# Designing a nanobody against a Parachlamydiales acylphosphatase

How can a binder grip a surface where some residues offer little but backbone, while their neighbours carry charged or bulky nonpolar side chains? This site on an acylphosphatase from Parachlamydiales poses that problem, with a glycine-rich loop running into a helix that presents arginine, leucine and tyrosine. The binder is a 119-residue nanobody. All complexes here are computer models, so the binding outcomes drawn from them are predictions, not measurements.

Target sequence: MEHSSQDVYEMHAIVKGEVQGVGFRALTRYQAQGLGLRGTVRNLSDGTVEIYAQGSKQRLEELIQKLKEEALPGQIEEASIEYFPIEQCHDDFRILH

Starting nanobody: EVQLVESGGGVVQPGGSLRLSCAASGSIPSIGAMAWYRQAPGKQRELVALIFSGGNTYSADSVKGRFTISRVNAKDTVYLQMNSLRPEDTALYYCYMEQELYGEDEDYWGQGTLVTVSS

Computed backbone of the complex, before any changes:
Amino acid sequence: MEHSSQDVYEMHAIVKGEVQGVGFRALTRYQAQGLGLRGTVRNLSDGTVEIYAQGSKQRLEELIQKLKEEALPGQIEEASIEYFPIEQCHDDFRILH
Amino acid sequence: EVQLVESGGGVVQPGGSLRLSCAASGSIPSIGAMAWYRQAPGKQRELVALIFSGGNTYSADSVKGRFTISRVNAKDTVYLQMNSLRPEDTALYYCYMEQELYGEDEDYWGQGTLVTVSS
Repeated sequence: MEHSSQDVYEMHAIVKGEVQGVGFRALTRYQAQGLGLRGTVRNLSDGTVEIYAQGSKQRLEELIQKLKEEALPGQIEEASIEYFPIEQCHDDFRILH
Repeated sequence: EVQLVESGGGVVQPGGSLRLSCAASGSIPSIGAMAWYRQAPGKQRELVALIFSGGNTYSADSVKGRFTISRVNAKDTVYLQMNSLRPEDTALYYCYMEQELYGEDEDYWGQGTLVTVSS
């Protein structure tokens, strides 16, 4: 399975909870960069945080786990996660405003 | 407008300690998360420590157990206590403040304070 054994995906996550203005975007960028992931994180008008991250599914799952472990209990109330093929590659992981 | 002013940088020996401080001044519409970043020569700026608006803290793996971020309530002042310093901690250290809510146009950065760890 060499052709697909290292398939990369784009993860789209919508994170709900006490996640805006609390340092969550900075934590996300830090953890994503440490995992070699590329993409973006931004606040949305409904109070959620949107993450686009590109990398192996294992690394993407590790990002979500690290955010849950490093946030305070109850800070992340819900995360809606979908995976897609990458259409356009990012070259860095950025906080968007 | 908000300005962040760092102080406390300097030259220390390996194993030593230093405390950085960052004071916010000007009109601050809301209090958000504050952080310390650092940039070593030839490297990208990286997060060192973060204090969330609720008061909990996070430190990067490379400094965990050695550096502690804290905030003085009622003042927008944040500190970085750096213990057991190593030569690889040599860097320009920046204070950072994240805007609190959707629609804020900018996050704020200080000018930086230099920390040099050498014998």

Residues are numbered sequentially along each chain, not by an antibody scheme. Every mutation is in the nanobody, and each variant is built from and compared with the best design so far, called the incumbent.

## F52N

Problem: Binder Phe52, in CDR2, rests against target Gly23 and Leu27. What happens when it becomes asparagine?

Solution: The modelled interaction gets stronger, and the variant becomes the incumbent. Asn52 lies against target Val22 instead. A smaller side chain may let CDR2 settle more comfortably in this design.

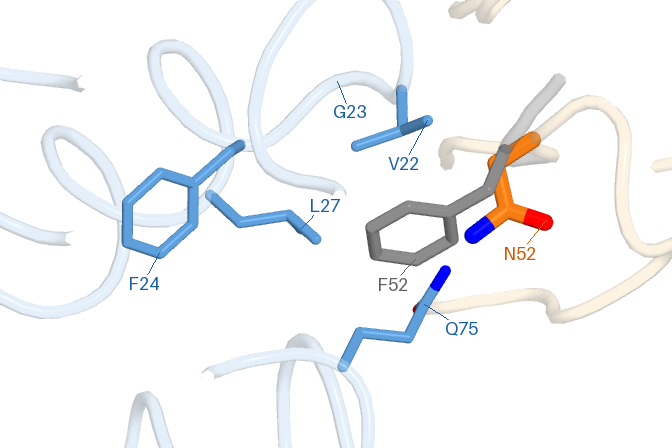
F52N near target Val22, Gly23 and Leu27, with the old side chain gray, the new one orange and target residues blue. Each close-up shows one of several predicted models, with close polar atoms joined by dashes; the text goes by what most predictions agree on, which may be fewer bonds.

## Y58I

Problem: Binder Tyr58, also in CDR2, touches target Leu27. How does isoleucine compare?

Solution: The prediction is about level, so Tyr58 stays. Ile58 still meets Leu27, and binder Asn56 picks up target Leu72. Either side chain apparently supplies enough nonpolar surface at this stage.

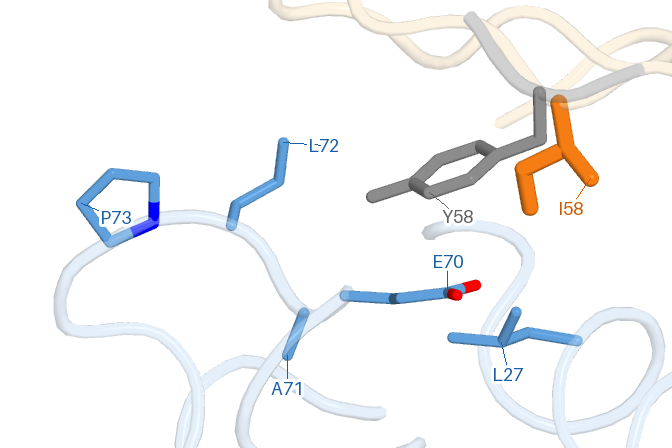
Y58I beside target Leu27, Glu70 and Leu72.

## S53G

Problem: Binder Ser53, in CDR2, has no lasting contact with the target. Does removing its side chain matter?

Solution: Predicted binding is essentially unchanged, and the incumbent stands. Gly53 forms no stable contact either.

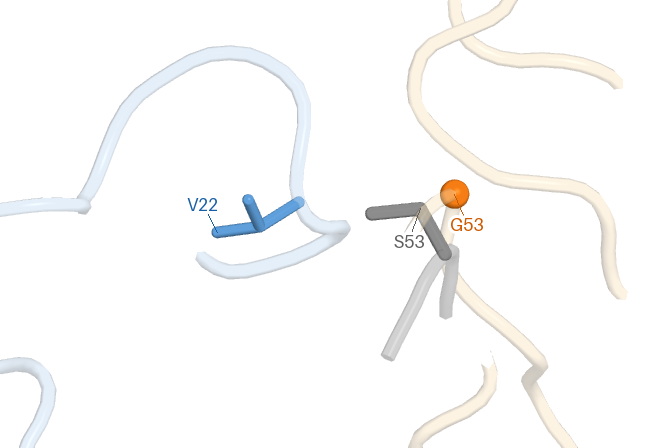
S53G near target Val22.

## N52Q + Y96R + E98R + D107N

Problem: Binder Asn52 touches target Val22. In CDR3, Tyr96 grazes target Arg25, while Glu98 and Asp107 form salt bridges with it. Glu98 also hydrogen-bonds to the target backbone at Gly21 and Gly23, and Asp107 to target His97. What follows from changing all four?

Solution: The variant scores far below the incumbent and is dropped. No reliable binding pose emerges. Removing two acids and adding two arginines near Arg25 probably turns attraction into repulsion, though no single mutation can be blamed.

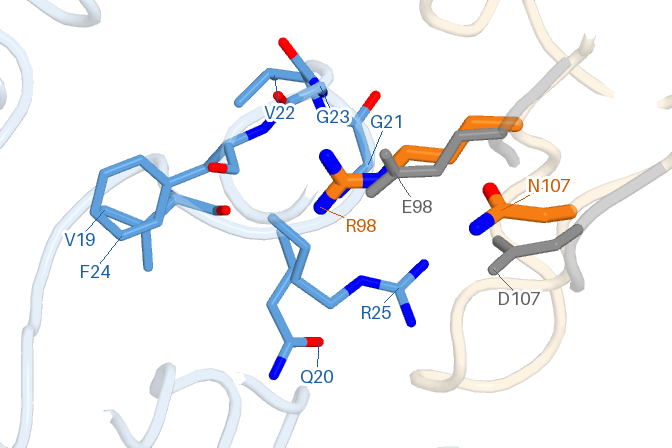
E98R and D107N, laid onto the earlier design's pose, near target Gly21, Gly23 and Arg25.

## S53R

Problem: Binder Ser53 still has no regular partner on the target. What does a long, positive arginine do here?

Solution: The two designs come out about even in the prediction, so serine remains. Arg53 hydrogen-bonds to the backbone of target Gly21, a gain perhaps offset by the cost of restraining a flexible side chain.

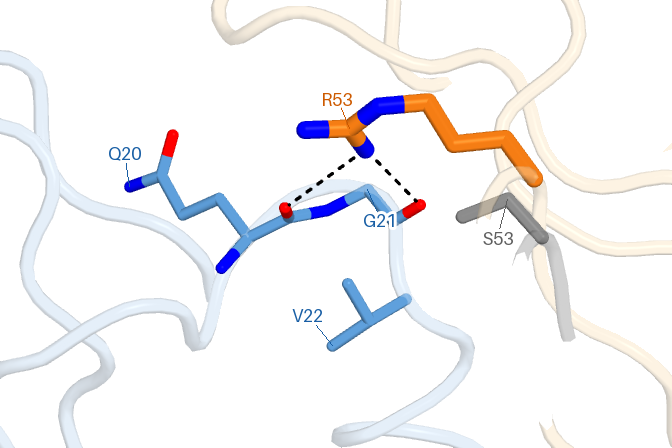
S53R beside target Gln20, Gly21 and Val22.

## G54W + Y58F + Q99E + E106Y

Problem: In binder CDR2, Tyr58 touches target Leu27 and Gly54 has no persistent contact. Neither do Gln99 and Glu106 in CDR3. How does this combination fare?

Solution: It is predicted to strengthen binding, and all four mutations carry forward. Trp54 lies against target Glu18, Val22 and Gln75, and Phe58 covers target Leu27 and Tyr30. Binder Glu99 and Tyr106 stay unengaged, while Asp107 loses its salt bridge to target Arg25. Added aromatic packing is a plausible cause, but the mutations are not tested separately.

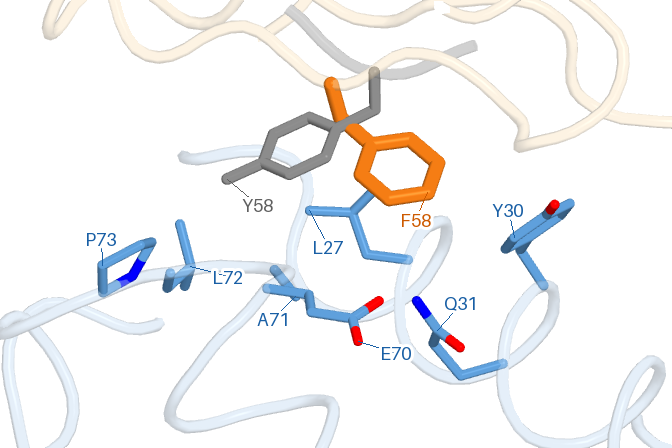
Y58F among target Leu27, Tyr30, Gln31 and Glu70.

## E100T + D105V

Problem: In binder CDR3, Glu100 has no settled contact, while Asp105 forms a salt bridge with target Arg25 and a hydrogen bond with target Asn43. What is the effect of neutralizing both?

Solution: This variant comes out ahead in the prediction and takes over. Thr100 only brushes target Gln20 and Gly21, and Val105 brushes Gly21, Arg25 and Asn43. Binder Asn52 loses its hold on target Val22. The contacts do not explain the gain, although this acid-rich loop may benefit from less internal repulsion.

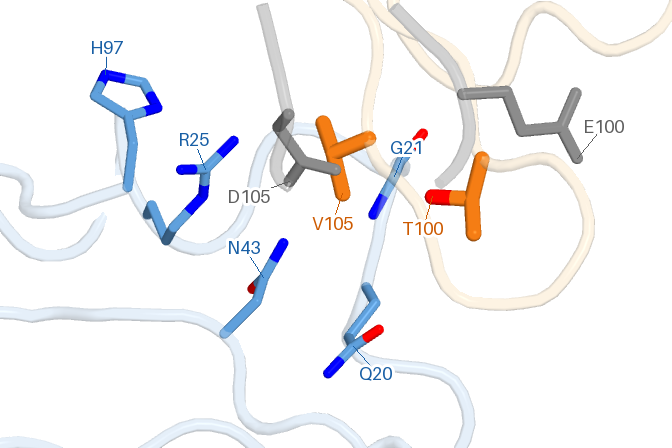
D105V and E100T near target Gln20, Gly21, Arg25 and Asn43.

## F58I

Problem: Binder Phe58 spans target Leu27 and Tyr30. What does isoleucine do in this setting?

Solution: The modelled interaction gets much weaker, so Phe58 stays. Ile58 reaches only Leu27, which binder Leu50 no longer touches. New hydrogen bonds from binder Thr100 and Asp107 do not compensate. Since isoleucine matched tyrosine earlier, the ring's value probably depends on the surrounding design.

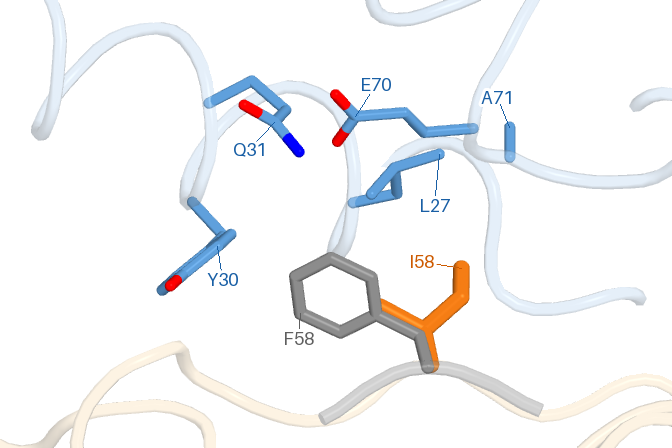
F58I beside target Leu27 and Tyr30.

## N52F

Problem: Binder Asn52 now only skims target Val22 and Leu72. What happens if the original phenylalanine returns?

Solution: Binding is predicted to weaken, and Asn52 is retained. Phe52 regains target Gly23 and Leu27, and binder Ala33 and Ser53 gain backbone hydrogen bonds to the target loop. However, binder Leu50 leaves target Leu27, and Glu98 loses its bond to target Gly21. The ring may fit here only at its neighbours' expense.

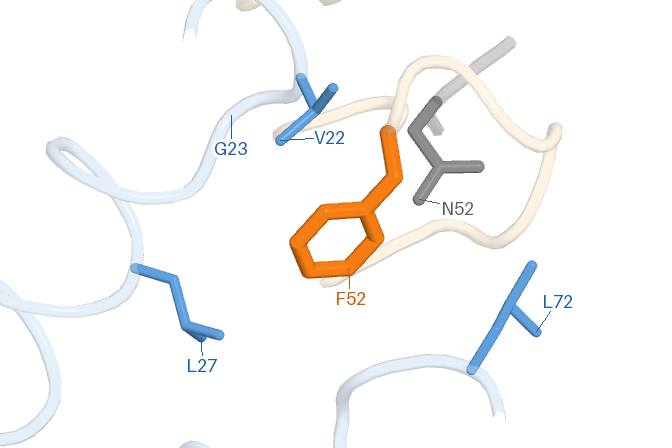
N52F near target Val22, Gly23, Leu27 and Leu72.

## F58V

Problem: With binder Phe58 against target Leu27 and Tyr30, how does a compact valine compare?

Solution: It falls far behind in the prediction and is discarded. Val58 touches both residues, but binder Ala60 loses target Tyr30, and Thr100 gains a bond to the backbone of target Gln20. Valine probably covers much less of the helix than a ring does.

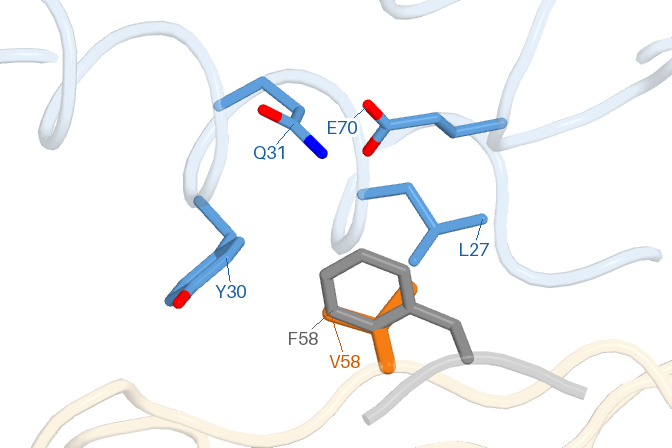
F58V facing target Leu27 and Tyr30.

## N52F + S53G + E104R

Problem: Binder Asn52 lightly touches target Val22 and Leu72, while Ser53 and CDR3's Glu104 have no dependable contacts. What do these three mutations do together?

Solution: The variant scores above the incumbent and replaces it. Phe52 meets target Gly23 and Leu27, and Gly53 forms a backbone-to-backbone hydrogen bond with target Val22. Binder Trp54 adds target Ala71, Leu72 and a bond to the Glu18 backbone, although Leu50 leaves Leu27. Glycine may let CDR2 accommodate the ring that was unfavorable alone. Arg104 makes no stable contact, but its charge could also contribute.

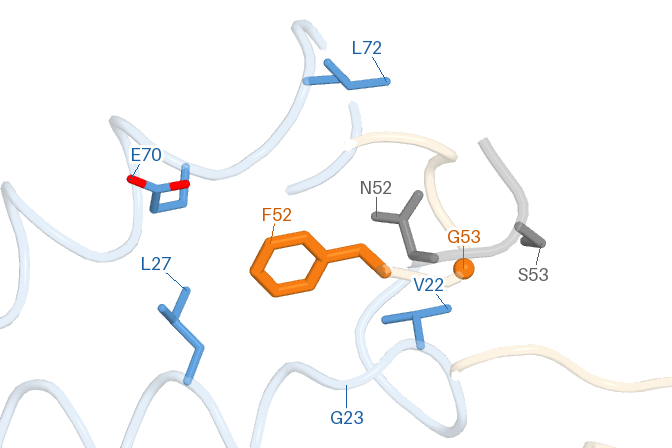
N52F and S53G near target Val22, Gly23 and Leu27.

## F58I

Problem: Binder Phe58 now contacts target Glu70 as well as Leu27 and Tyr30. How does isoleucine fare beside the altered CDR2?

Solution: The mutation is predicted to weaken binding sharply and is rejected. Ile58 keeps Leu27 and Tyr30 but misses Glu70. Binder Gly53 and Trp54 lose their hydrogen bonds to the target backbone, although Ser59 and Thr100 gain others. The ring may help position all of CDR2.

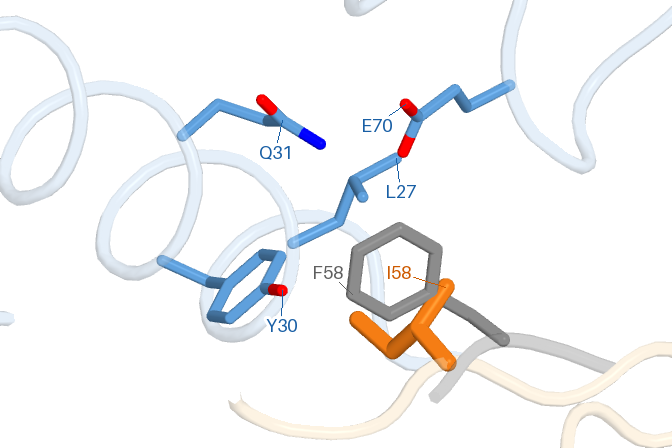
F58I among target Leu27, Tyr30 and Glu70.

## L101A

Problem: Binder Leu101, in CDR3, does not consistently touch the target. Does trimming it to alanine matter?

Solution: The modelled interaction hardly changes, and the incumbent keeps Leu101. Ala101 is equally unengaged, suggesting that this side chain adds little.

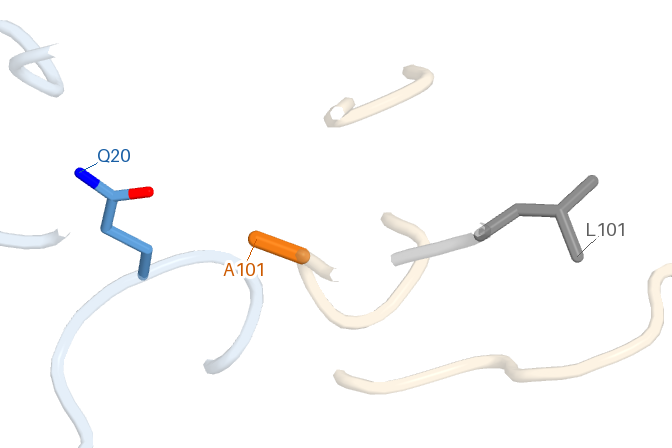
L101A near target Gln20, with the old binder laid onto the new pose.

## L50F

Problem: Binder Leu50, in CDR2, sits against target Gly23. What does a larger phenylalanine do there?

Solution: The variant scores far below the incumbent, so leucine remains. Phe50 contacts target Leu27 instead, and binder Gln44 loses a hydrogen bond to target Asp92. The ring is probably too bulky for the close approach to Gly23.

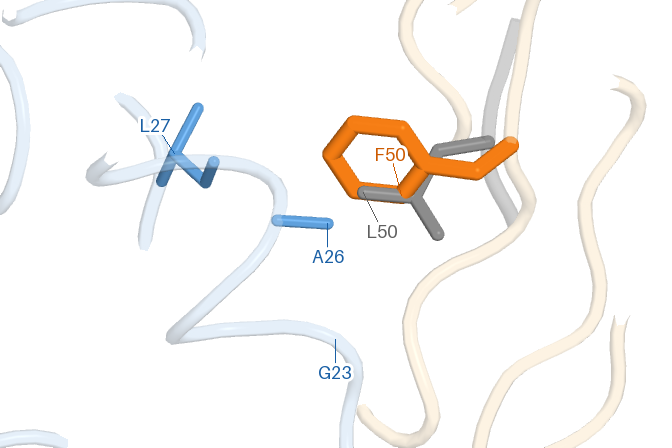
L50F near target Gly23, Ala26 and Leu27.

## E98L + D107S

Problem: Binder Glu98 and Asp107 both form salt bridges with target Arg25, and Glu98 also bonds to the backbone of target Gly21. What happens with uncharged replacements?

Solution: The modelled interaction gets far weaker, and the variant is set aside. It has no trustworthy pose. Even without added positive charge, losing these acids seems to remove an anchor, though their separate contributions remain unknown.

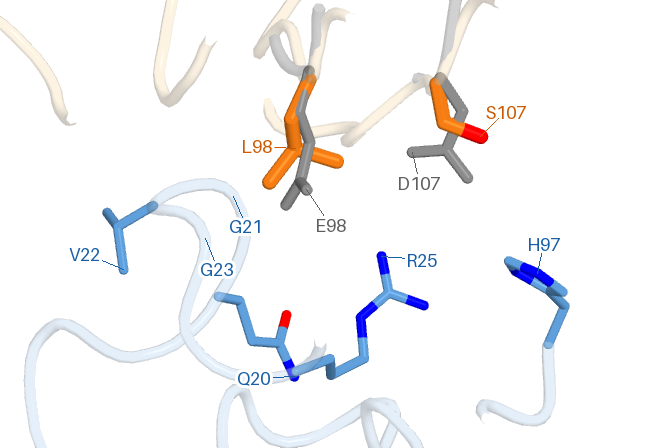
E98L and D107S, laid onto the earlier design's pose, near target Gly21 and Arg25.

## F58Y

Problem: Binder Phe58 lies against target Leu27, Tyr30 and Glu70. What does adding a hydroxyl group do?

Solution: Tyrosine comes out far behind in the prediction, and Phe58 is kept. Tyr58 holds all three contacts and hydrogen-bonds to target Gln31, while binder Gln44 loses its bond to target Asp92. These contacts hardly explain so large a drop. Burying the hydroxyl may cost more than its bond repays.

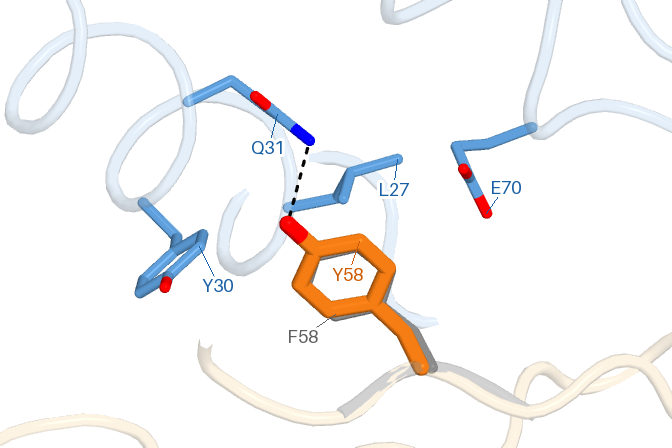
F58Y among target Leu27, Tyr30, Gln31 and Glu70.

## P29G

Problem: Binder Pro29, in CDR1, makes no sustained contact with the target. What follows when this rigid residue becomes glycine?

Solution: The mutation is predicted to strengthen binding and is adopted. Gly29 also stays clear of the target, but binder Ala33 regains its backbone bond with target Gly21, and Glu98 adds one to the backbone of target Val22. A more flexible CDR1 may help nearby residues align with the target loop.

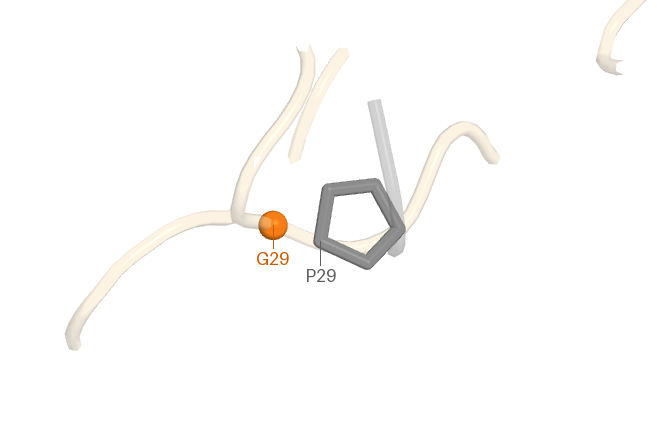
P29G, with the old binder laid onto the new pose and no target residue close enough to draw.

## What this target wants from a binder

The P29G variant is the best design overall. It comes out far ahead of the starting nanobody in the prediction, and its interface is modelled with confidence.

Final nanobody: EVQLVESGGGVVQPGGSLRLSCAASGSIGSIGAMAWYRQAPGKQRELVALIFGWGNTFSADSVKGRFTISRVNAKDTVYLQMNSLRPEDTALYYCYMEETLYGRVYDYWGQGTLVTVSS

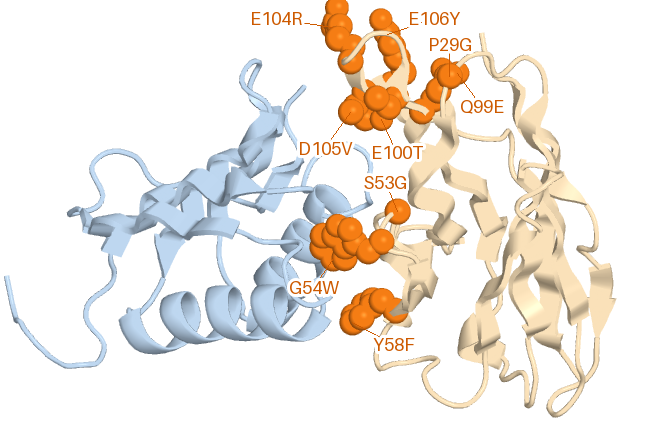
The final complex, with the target pale blue, the binder pale orange and side chains that differ from the start as orange spheres.

At the target's glycine-rich loop, the predictions favor backbone pairing: binder Ala33 with target Gly21, and Gly53 with target Val22. Binder Glu98 bonds to the same stretch and, with Asp107, balances the charge of target Arg25. Not every acid is needed, since the design improves when positions 100 and 105 are neutralized together.

Along the helix, they favor fitted nonpolar side chains. Binder Phe58 covers target Leu27, Tyr30 and Glu70, with framework Leu47, Ala60 and Asp61 also meeting Tyr30. Binder Leu50 and Phe52 sit over target Gly23, though Phe52 is favored only in company with Gly53 and Arg104. Binder Trp54, never tested alone, spreads across target Glu18, Val22, Phe24, Ala71, Leu72 and Gln75. Away from the interface, glycine is preferred to proline at binder position 29.

The predictions argue against removing binder Glu98 and Asp107 together, enlarging Leu50 to phenylalanine, or exchanging Phe58 for isoleucine, valine or tyrosine. An extra hydrogen bond is no guarantee of stronger modelled binding, and a mutation's value can change with its neighbours.